Minibinder variants against a ThuA-like domain-containing protein

Target, a ThuA-like domain-containing protein from Actinomycetes: MTRALFLSGGGRYADPWHPFPETSAEVTGILEAEGIDVHLTEDVDAALETLASGPPPELLVVNVGSPRDGGSSPGTAAAREGLRRWAHLGGGALLALHSSSTSFTDSPDWETALGGRWVRGTTMHPEYGPARILLEAPLLAGLPDFTVDDERYTRLRTAEDVLVHARHVHDGVLHPLVWSRERRMPGGSARTFYDALGHDAASYTEQVHREVLRRGGSWLLRRA

Starting binder, 88 residues: MLELKKVFRKKPRSFKFNDKDYDLVYEFNSKSREIWAFLSPEGKTVIVFQYNKKTGKVLVTLSETKDGKIDRQAPIIESYEFDKKDVE

A model of the two together, with the target as the first chain:
């Protein structure tokens, strides 16, 4: 059974604007329906410290906010080393969600693994509301474009080699919302799937959005 | 601290803090938590109450706004924490 380590926003990685318990539970349910054994923790820095040694998880899932306490993110040297080690091992799989692109500001390895980030002062979103999501083949072939109540992240920074699977239009410009990245490493290819949707549980009432995540997870784990 | 417990208990639409009348501008309630955000009259600071239903903890934070709006990434200036069970 595939094992996942799920970092869910809690403590210094929680914020008032994102109900991480609810959104993490929705994504956990999607993964468990696919036979994935999910270990969820809100002790984000402690979990990252475990990555500094020992066997890595088969899947790392990240749904966190950004600390506002003036401390570093990740919060300890061991947690930063854990994230650095995991990002360079090769063969890893990362599912990253929504506001996680704002976090781990003191780790350049996070943006490397994620393939992009929210850039303070540049990235924004229109007010929460109906968001029209435009899907792109081939990973999402056969799925219709959909509308969901959410925040549509706008002007995210992306690496040049990401493959964009979903976008939205803002002021006449297409903006990426869902992407994958594959990095070739000596230890094997590392895969990332980032979904910028997921402000709250309403985002996951849309079955097409749930299928986007199911297909992303399947791709991450080389199941199809 | 005692005044913040009263605000949490009474859930008013405004309250006085540091001689300013803060007004409710945002509220949210879910299975896991309740949020109330109060904006200063000049729009430069916001006080946010966050009740974590899982732990029973209430966190109250003060931070600056950006252009009169809540800035989700603003550093916390002051914070206070108490247990819901200690609110009478």
């Amino acid at each position: 059974m595939t094992r996942a380590l799920f970092l869910s926003g809690g403590g210094r990685y929680a914020d008032p604007w994102h109900p991480f318990p609810e959104t993490s539970a929705e994504v956990t349910g999607i993964l468990e329906a696919e036979g994935i054994d999910v270990h969820l923790t809100e002790d984000v820095d402690a979990a990252l410290e475990t990555l500094a040694s020992g066997p890595p998880p088969e899947l790392l899932v990240v749904n966190v906010g950004s600390p506002r306490d003036g401390g570093s993110s990740p919060g300890t040297a061991a947690a930063r080393e854990g994230l650095r080690r995991w990002a360079h091992l090769g063969g890893g799989a990362l599912l990253a969600l929504h506001s996680s692109s704002t976090s781990f500001t003191d780790s350049p390895d996070w943006e490397t693994a994620l393939g992009g980030r929210w850039v303070r002062g540049t990235t924004m979103h229109p007010e929460y509301g109906p968001a029209r999501i435009l899907l792109e083949a081939p990973l999402l072939a056969g799925l219709p474009d959909f509308t969901v109540d959410d925040e549509r992240y706008t002007r995210l920074r992306t690496a040049e080699d990401v493959l964009v699977h979903a976008r939205h239009v803002h002021d006449g410009v297409l903006h990426p919302l869902v992407w994958s990245r594959e990095r070739r490493m000596p230890g094997g290819s590392a895969r990332t799937f980032y979904d910028a949707l997921g402000h709250d549980a309403a985002s996951y009432t849309e079955q097409v959005h749930r299928e986007v995540l199911r297909r992303g997870g399947s791709w991450l784990l080389r199941r199809a | 601290m005692l005044e913040l417990k009263k605000v949490f208990r009474k859930k008013p639409r405004s309250f006085k803090f540091n001689d300013k009348d803060y007004d409710l501008v945002y509220e949210f309630n879910s299975k896991s938590r309740e949020i109330w955000a109060f904006l200063s009259p000049e729009g430069k600071t916001v006080i946010v109450f966050q009740y974590n239903k899982k732990t029973g903890k209430v966190l109250v934070t003060l931070s600056e706004t950006k252009d009169g709006k809540i800035d989700r990434q603003a550093p916390i200036i002051e914070s206070y924490e108490f247990d819901k069970k200690d609110v009478e």

The site on the target consisted mostly of loops, including the stretch Asp15, Pro16, Trp17, His18 and Pro19 and, further along the chain, Arg68, Arg120 and Glu151. Pro21, Glu22 and Thr102 lay in helices. All structures and outcomes described here were computed, and none was measured in an experiment.

In the starting model, the binder's strands covered the target's Pro16, Trp17 and Pro19. Binder residues 30 to 32 met the target's Glu22, while a binder loop spanning residues 70 to 76 reached Trp17, Arg68, Arg120 and Glu151. Each variant was made from the best design so far and compared with it.

The first variant combined R72L and Q73D in that loop. The binder's Arg72 had rested against the target's Trp17 and formed a salt bridge with Glu151, while Gln73 had lain against the target's Arg120 and hydrogen-bonded to it. Predicted affinity fell sharply, and the starting design was retained. No reliable pose emerged. Leucine cannot form a salt bridge and aspartate has less reach than glutamine, so either mutation could have been responsible.

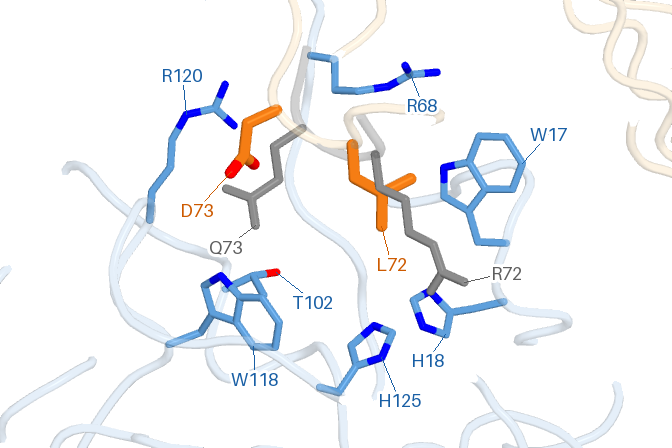
R72L and Q73D laid onto the earlier design's pose near the target's Trp17 and Arg120, with old side chains in gray, new ones in orange and target residues in blue. Dashes in these pictures mark polar contacts in a single prediction; the description keeps to bonds found in a majority of the models.

R33K and Q50E came next, both on binder strands. Arg33 had hydrogen-bonded to the target backbone at Asp15, Pro16 and His18 and pressed against Pro16, His18 and Pro19. Gln50 had only grazed the target's Asp15 and Pro16. This variant outperformed the start in silico by a wide margin, and both mutations were carried forward. Lys33 kept the backbone hydrogen bonds without the arginine's packing, and Glu50 settled against Pro16. A compact ammonium group may suit this cluster of backbone oxygens better than a broad guanidinium, although neither mutation was tested alone.

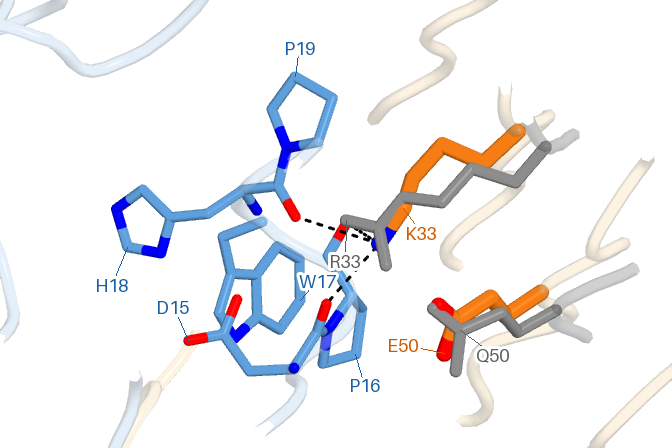
R33K and Q50E beside the target's Asp15, Pro16, Trp17, His18 and Pro19.

S32T added a methyl group to a binder loop residue. Ser32 had touched the target's Pro21 and Glu22, hydrogen-bonding to the latter through both backbone and side chain. Predicted affinity was essentially unchanged, and serine stayed. Thr32 preserved the hydrogen bonds and packing with Glu22 but no longer lay against Pro21. The hydroxyl common to both residues probably did the useful work.

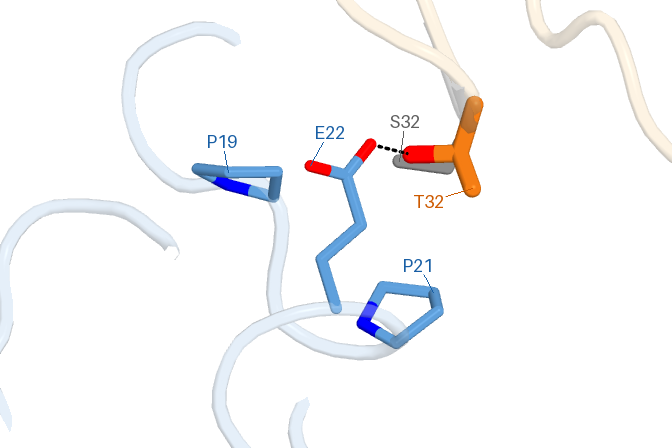
S32T with the target's Pro19, Pro21 and Glu22.

Another variant paired K31F with E50K. The binder's Lys31, in a loop, had made a backbone hydrogen bond to the target's Glu22, and Glu50 had rested on Pro16. The modelled interface deteriorated badly, and the pair was discarded. The binder could not be placed with confidence. Phenylalanine can make the same backbone bond as lysine, so the earlier contacts offered no simple explanation. Both mutations removed or reversed a charge, and their effects could not be separated.

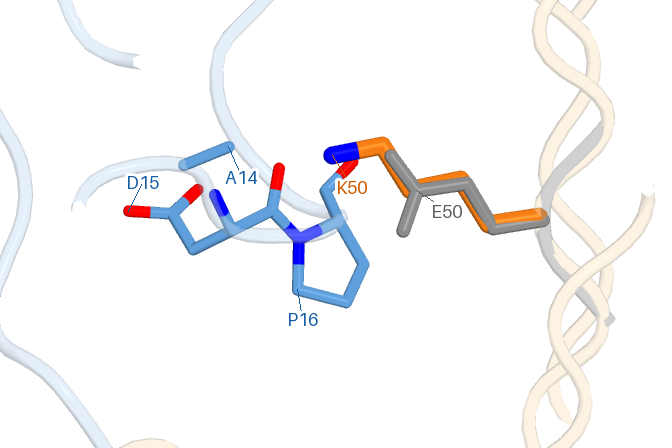
E50K laid onto the earlier design's pose beside the target's Ala14, Asp15 and Pro16.

Q73N shortened a binder loop side chain by one methylene while keeping its amide. In the best design so far, Gln73 lay against the target's Arg120. The variant was predicted to bind far more weakly and was not kept. It gave no dependable pose, which suggested that the length of glutamine mattered and that an amide alone was insufficient.

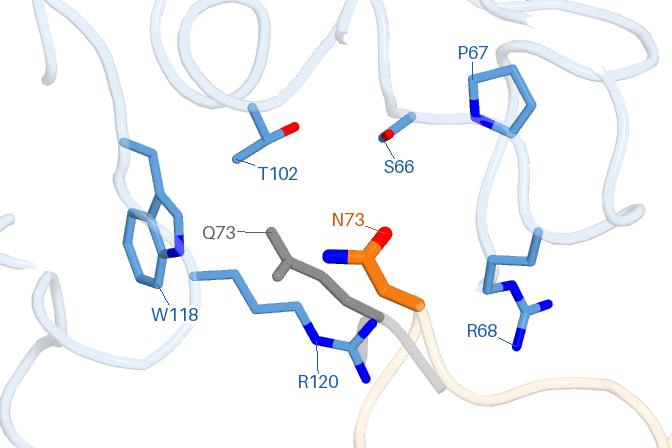
Q73N laid onto the earlier design's pose among the target's Arg68, Thr102, Trp118 and Arg120.

At the neighbouring position, R72K exchanged one positive side chain for another. The binder's Arg72 had packed against the target's Trp17 and paired with Glu151. Predicted affinity rose, and this became the best design so far. Lys72 maintained both interactions and added a backbone hydrogen bond with Trp17, while the binder's Gln73 shifted from the target's Arg120 to Thr102. Lysine still offered an aliphatic stem for the indole ring and a charge for the carboxylate, and its smaller tip may have let the loop sit more closely.

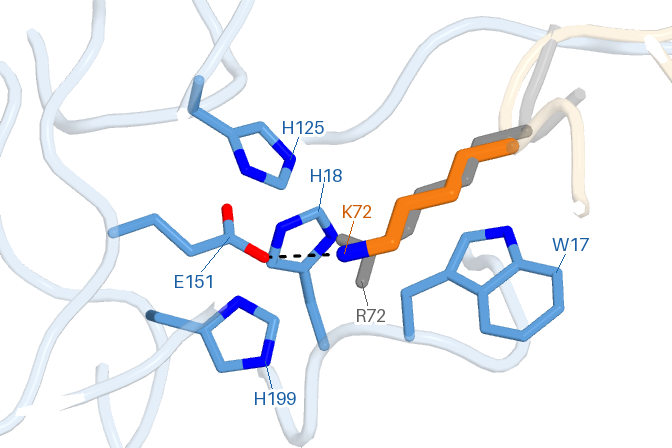
R72K with the target's Trp17, His18, His125, Glu151 and His199.

S30D altered the binder's second strand, where Ser30 had hydrogen-bonded to the target's Glu22. The variant underperformed severely in silico, so it was set aside. No convincing complex was obtained. Aspartate would have put a negative charge next to the target's carboxylate, making repulsion a likely cause.

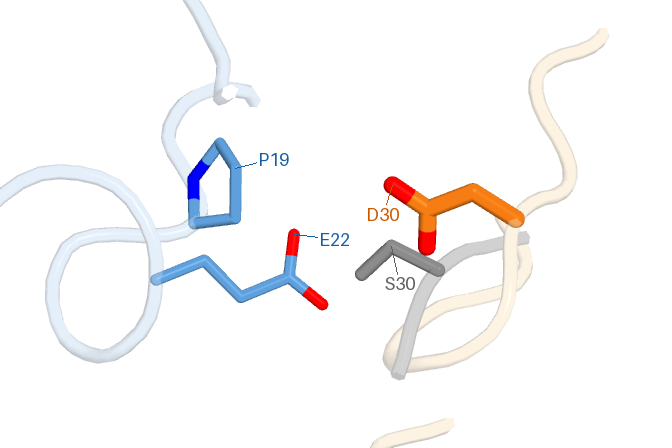
S30D near the target's Pro19 and Glu22.

On the same strand, F28M was combined with S30V. The binder's Phe28 had covered the target's Pro19, and Ser30 had supplied its hydrogen bond to Glu22. The modelled interface improved, and both mutations joined the best design so far. Val30 packed against Glu22, whereas Met28 made only a glancing contact with Pro16. Elsewhere, the binder's Ser32 stopped packing on Glu22 and Glu50 drew back from Pro16. These contacts did not readily explain the gain, though valine's preference for strands may have helped. The serine hydrogen bond was apparently dispensable, which fitted the idea that aspartate's charge had been the trouble at position 30.

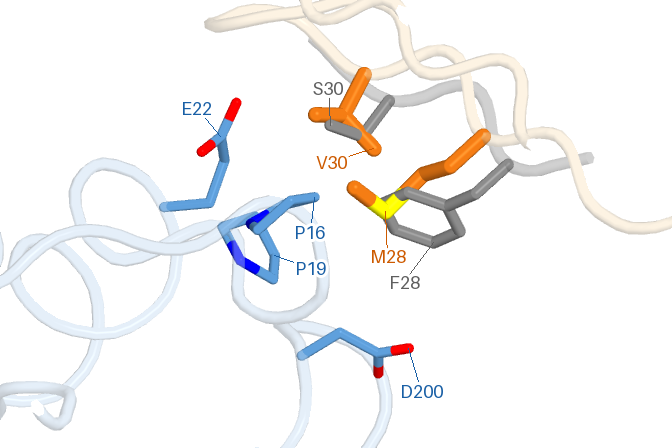
S30V and F28M with the target's Pro16, Pro19, Glu22 and Asp200.

E50R and A74L then changed two residues at the margin of the interface. The binder's Glu50 now only brushed the target's Asp15 and Pro16, and Ala74, in the loop, was just within reach of Arg68 and Arg120. Predicted affinity dropped steeply, and neither mutation was adopted. The model found no trustworthy pose. Both replacements were larger and may have crowded the interface, and the target's nearby Asp15 was evidently not enough to make this arginine-bearing variant favorable.

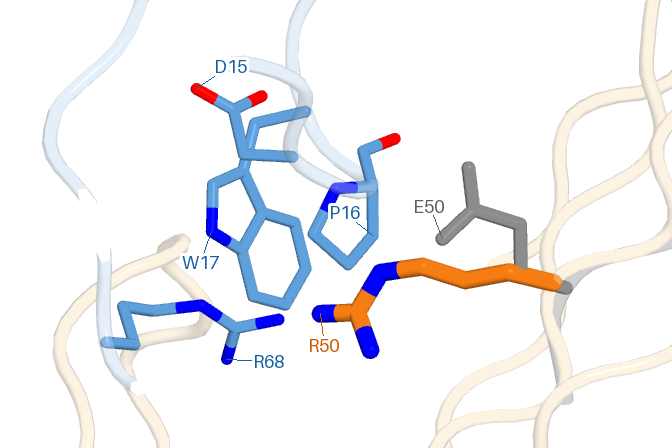
E50R laid onto the earlier design's pose near the target's Asp15, Pro16, Trp17 and Arg68.

E50R was also tried with Y26P. The binder's Tyr26, on the second strand, had lain against the target's Trp17, while Glu50 had its faint contact with Asp15 and Pro16. This pair was predicted to bind much more weakly, leaving the best design so far in place. Again the pose was unresolved. Proline removed an aromatic partner for Trp17 and lacks the amide hydrogen used in strand pairing, but the arginine could equally have contributed.

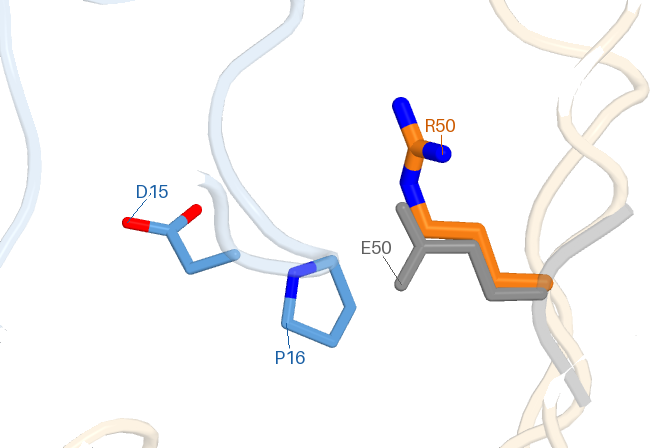
E50R laid onto the earlier design's pose beside the target's Asp15 and Pro16.

I35P changed the binder's third strand, where Ile35 had packed against the target's Pro16. The modelled interface deteriorated greatly, and isoleucine was retained. Pro35 touched both Pro16 and Trp17, the binder's Glu50 returned to Pro16, and its Lys54 formed a salt bridge with the target's Glu42. However, the binder lost the backbone hydrogen bonds from Lys31 to Glu22 and from Lys72 to Trp17, along with Ser32's contact with Pro21. Proline probably distorted the strand and shifted the binder, at a cost the added contacts did not repay.

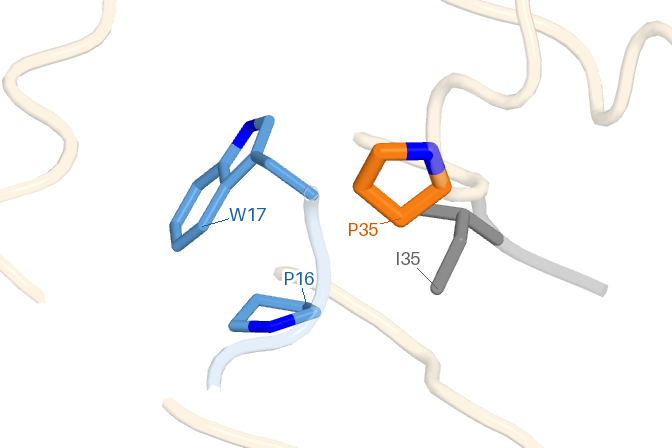
I35P at the target's Pro16 and Trp17, with the old binder laid onto the new pose.

K72H and A74S were introduced together in the binder loop. Lys72 had held the target's Trp17 through packing and a backbone hydrogen bond, and had paired with Glu151. Ala74 had scarcely met Arg68 and Arg120. Predicted affinity fell, and the variant was dropped. His72 lay against Trp17 and His18 but made neither the salt bridge nor the backbone bond, while Ser74 remained peripheral. The binder gained contacts from Met28 to Pro19, Lys33 to the Pro16 backbone and Ala37 to Trp17. These apparently failed to offset the exchange of lysine for a shorter, mostly neutral residue, though serine's share was unknown.

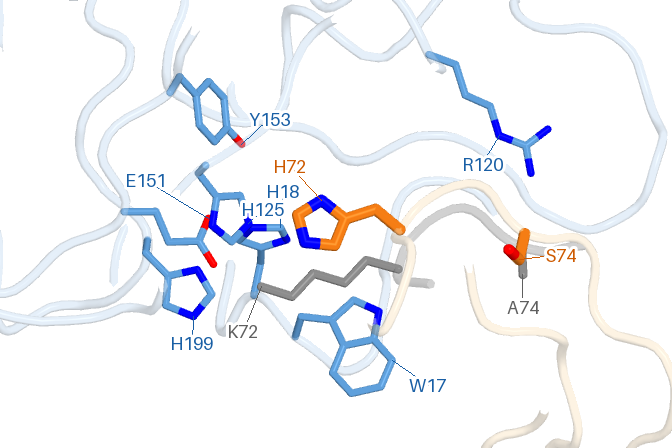
K72H and A74S among the target's Trp17, His18, Arg120 and Glu151.

The same binder positions were changed to give K72P and A74R, again replacing the lysine that engaged the target's Trp17 and Glu151 and the alanine near Arg68 and Arg120. The result underperformed heavily in silico and was not carried forward. Pro72 kept only the packing on Trp17, and Arg74 brought a positive charge close to the target's Arg120. New hydrogen bonds appeared from the binder's Lys33 to the Pro16 backbone and from Gln73 to Arg120, and Ala37 touched Trp17. The lost salt bridge, charge repulsion and a stiffer loop were all plausible causes.

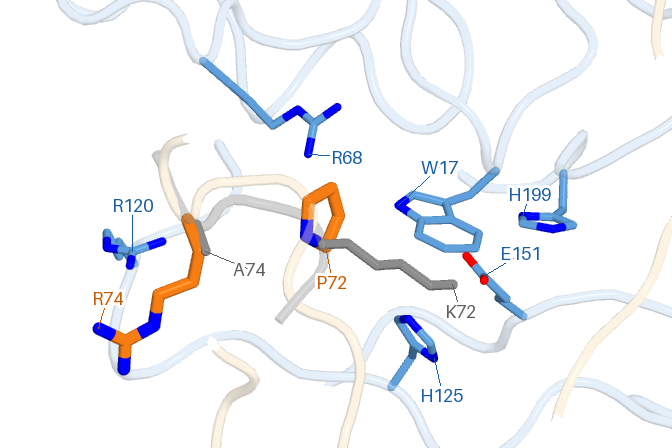
K72P and A74R with the target's Trp17, Arg68, Arg120 and Glu151.

E50Y placed an aromatic ring on the binder's fourth strand, where Glu50 had skimmed the target's Asp15 and Pro16. A large fall in predicted affinity followed, so glutamate stayed. No pose could be assigned with confidence. This single mutation showed that position 50 mattered despite its sparse contacts. As with lysine and arginine there, the side chain may have been too long for the space, or the glutamate's charge may have served the binder in a way the contacts did not reveal.

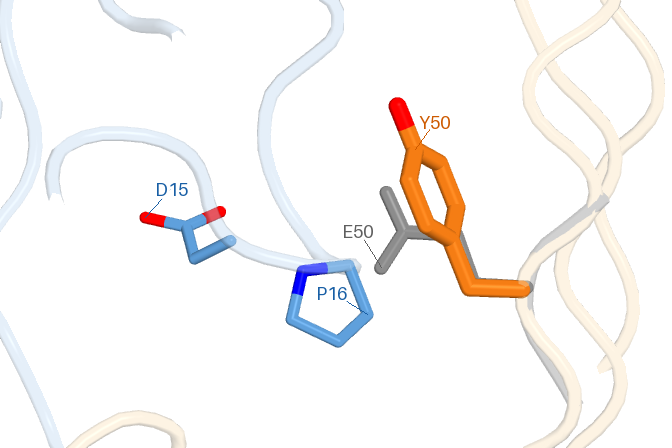
E50Y laid onto the earlier design's pose beside the target's Asp15 and Pro16.

F38Y was combined with Q73D. The binder's Phe38, on the third strand, had no steady contact with the target, while Gln73 rested on the target's Thr102. The variant was predicted to bind far more weakly and was rejected. Tyr38 also stayed clear of the target, and Asp73 only grazed Arg68, Trp118 and Arg120, forming no salt bridge with either arginine. The binder's Lys33 regained its bond to the Pro16 backbone and Glu50 packed on Pro16. Together with Q73N, this pointed to insufficient reach at position 73, although an effect of Tyr38 on the fold could not be excluded.

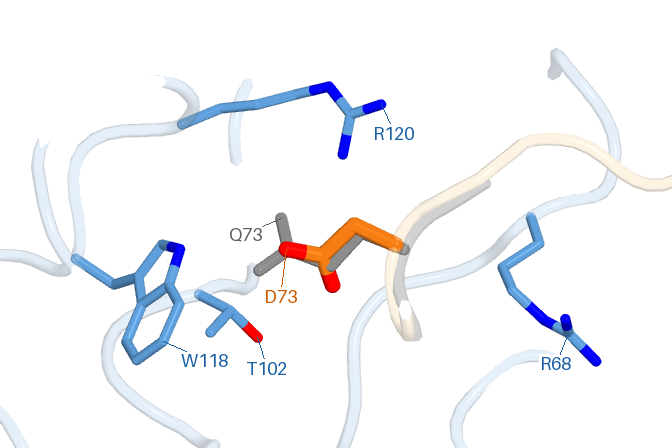
Q73D among the target's Arg68, Thr102, Trp118 and Arg120.

The best design overall carried F28M, S30V, R33K, Q50E and R72K. It had a confidently modelled interface and was predicted to bind much more tightly than the start.

Final binder: MLELKKVFRKKPRSFKFNDKDYDLVYEMNVKSKEIWAFLSPEGKTVIVFEYNKKTGKVLVTLSETKDGKIDKQAPIIESYEFDKKDVE

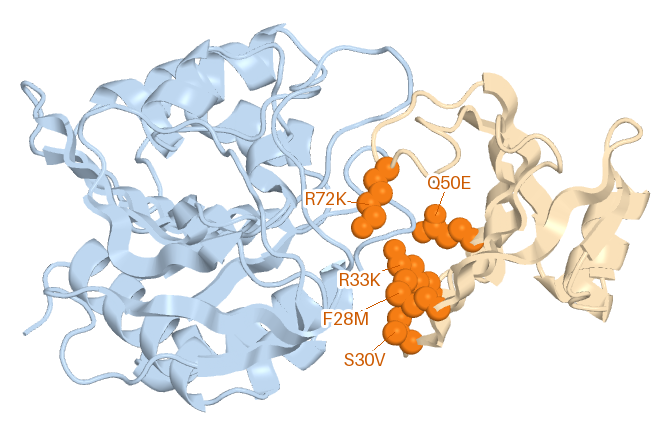
The whole final complex, with the target in pale blue, the binder in pale orange and side chains that differ from the start as orange spheres.

The predictions favored a binder that gripped the target's loop around Trp17 with two lysines: Lys33 hydrogen-bonding to the backbone of Asp15 and His18, and Lys72 lying against Trp17 while pairing with Glu151. Hydrophobic and aromatic binder residues completed this patch, with Tyr26 and Ile70 on Trp17 and Ile35 and Val48 on Pro16. At the target's Glu22, the models favored a small uncharged residue at binder position 30, the backbone bond from position 31 and a hydroxyl at position 32. The binder's Asp71 paired with Arg120 and its Ile76 held Arg68 through backbone bonding and packing, though neither was varied.

The predictions also favored keeping the full length of glutamine at binder position 73, glutamate at 50 and, more tentatively, alanine at 74. They argued against a negative charge beside the target's Glu22, a shortened side chain at 73, and proline in the binder's contacting strands. Variants with a long basic or aromatic residue at 50, no positive charge at 72, or a positive charge facing the target's Arg120 were also disfavored, though most of that evidence came from paired mutations.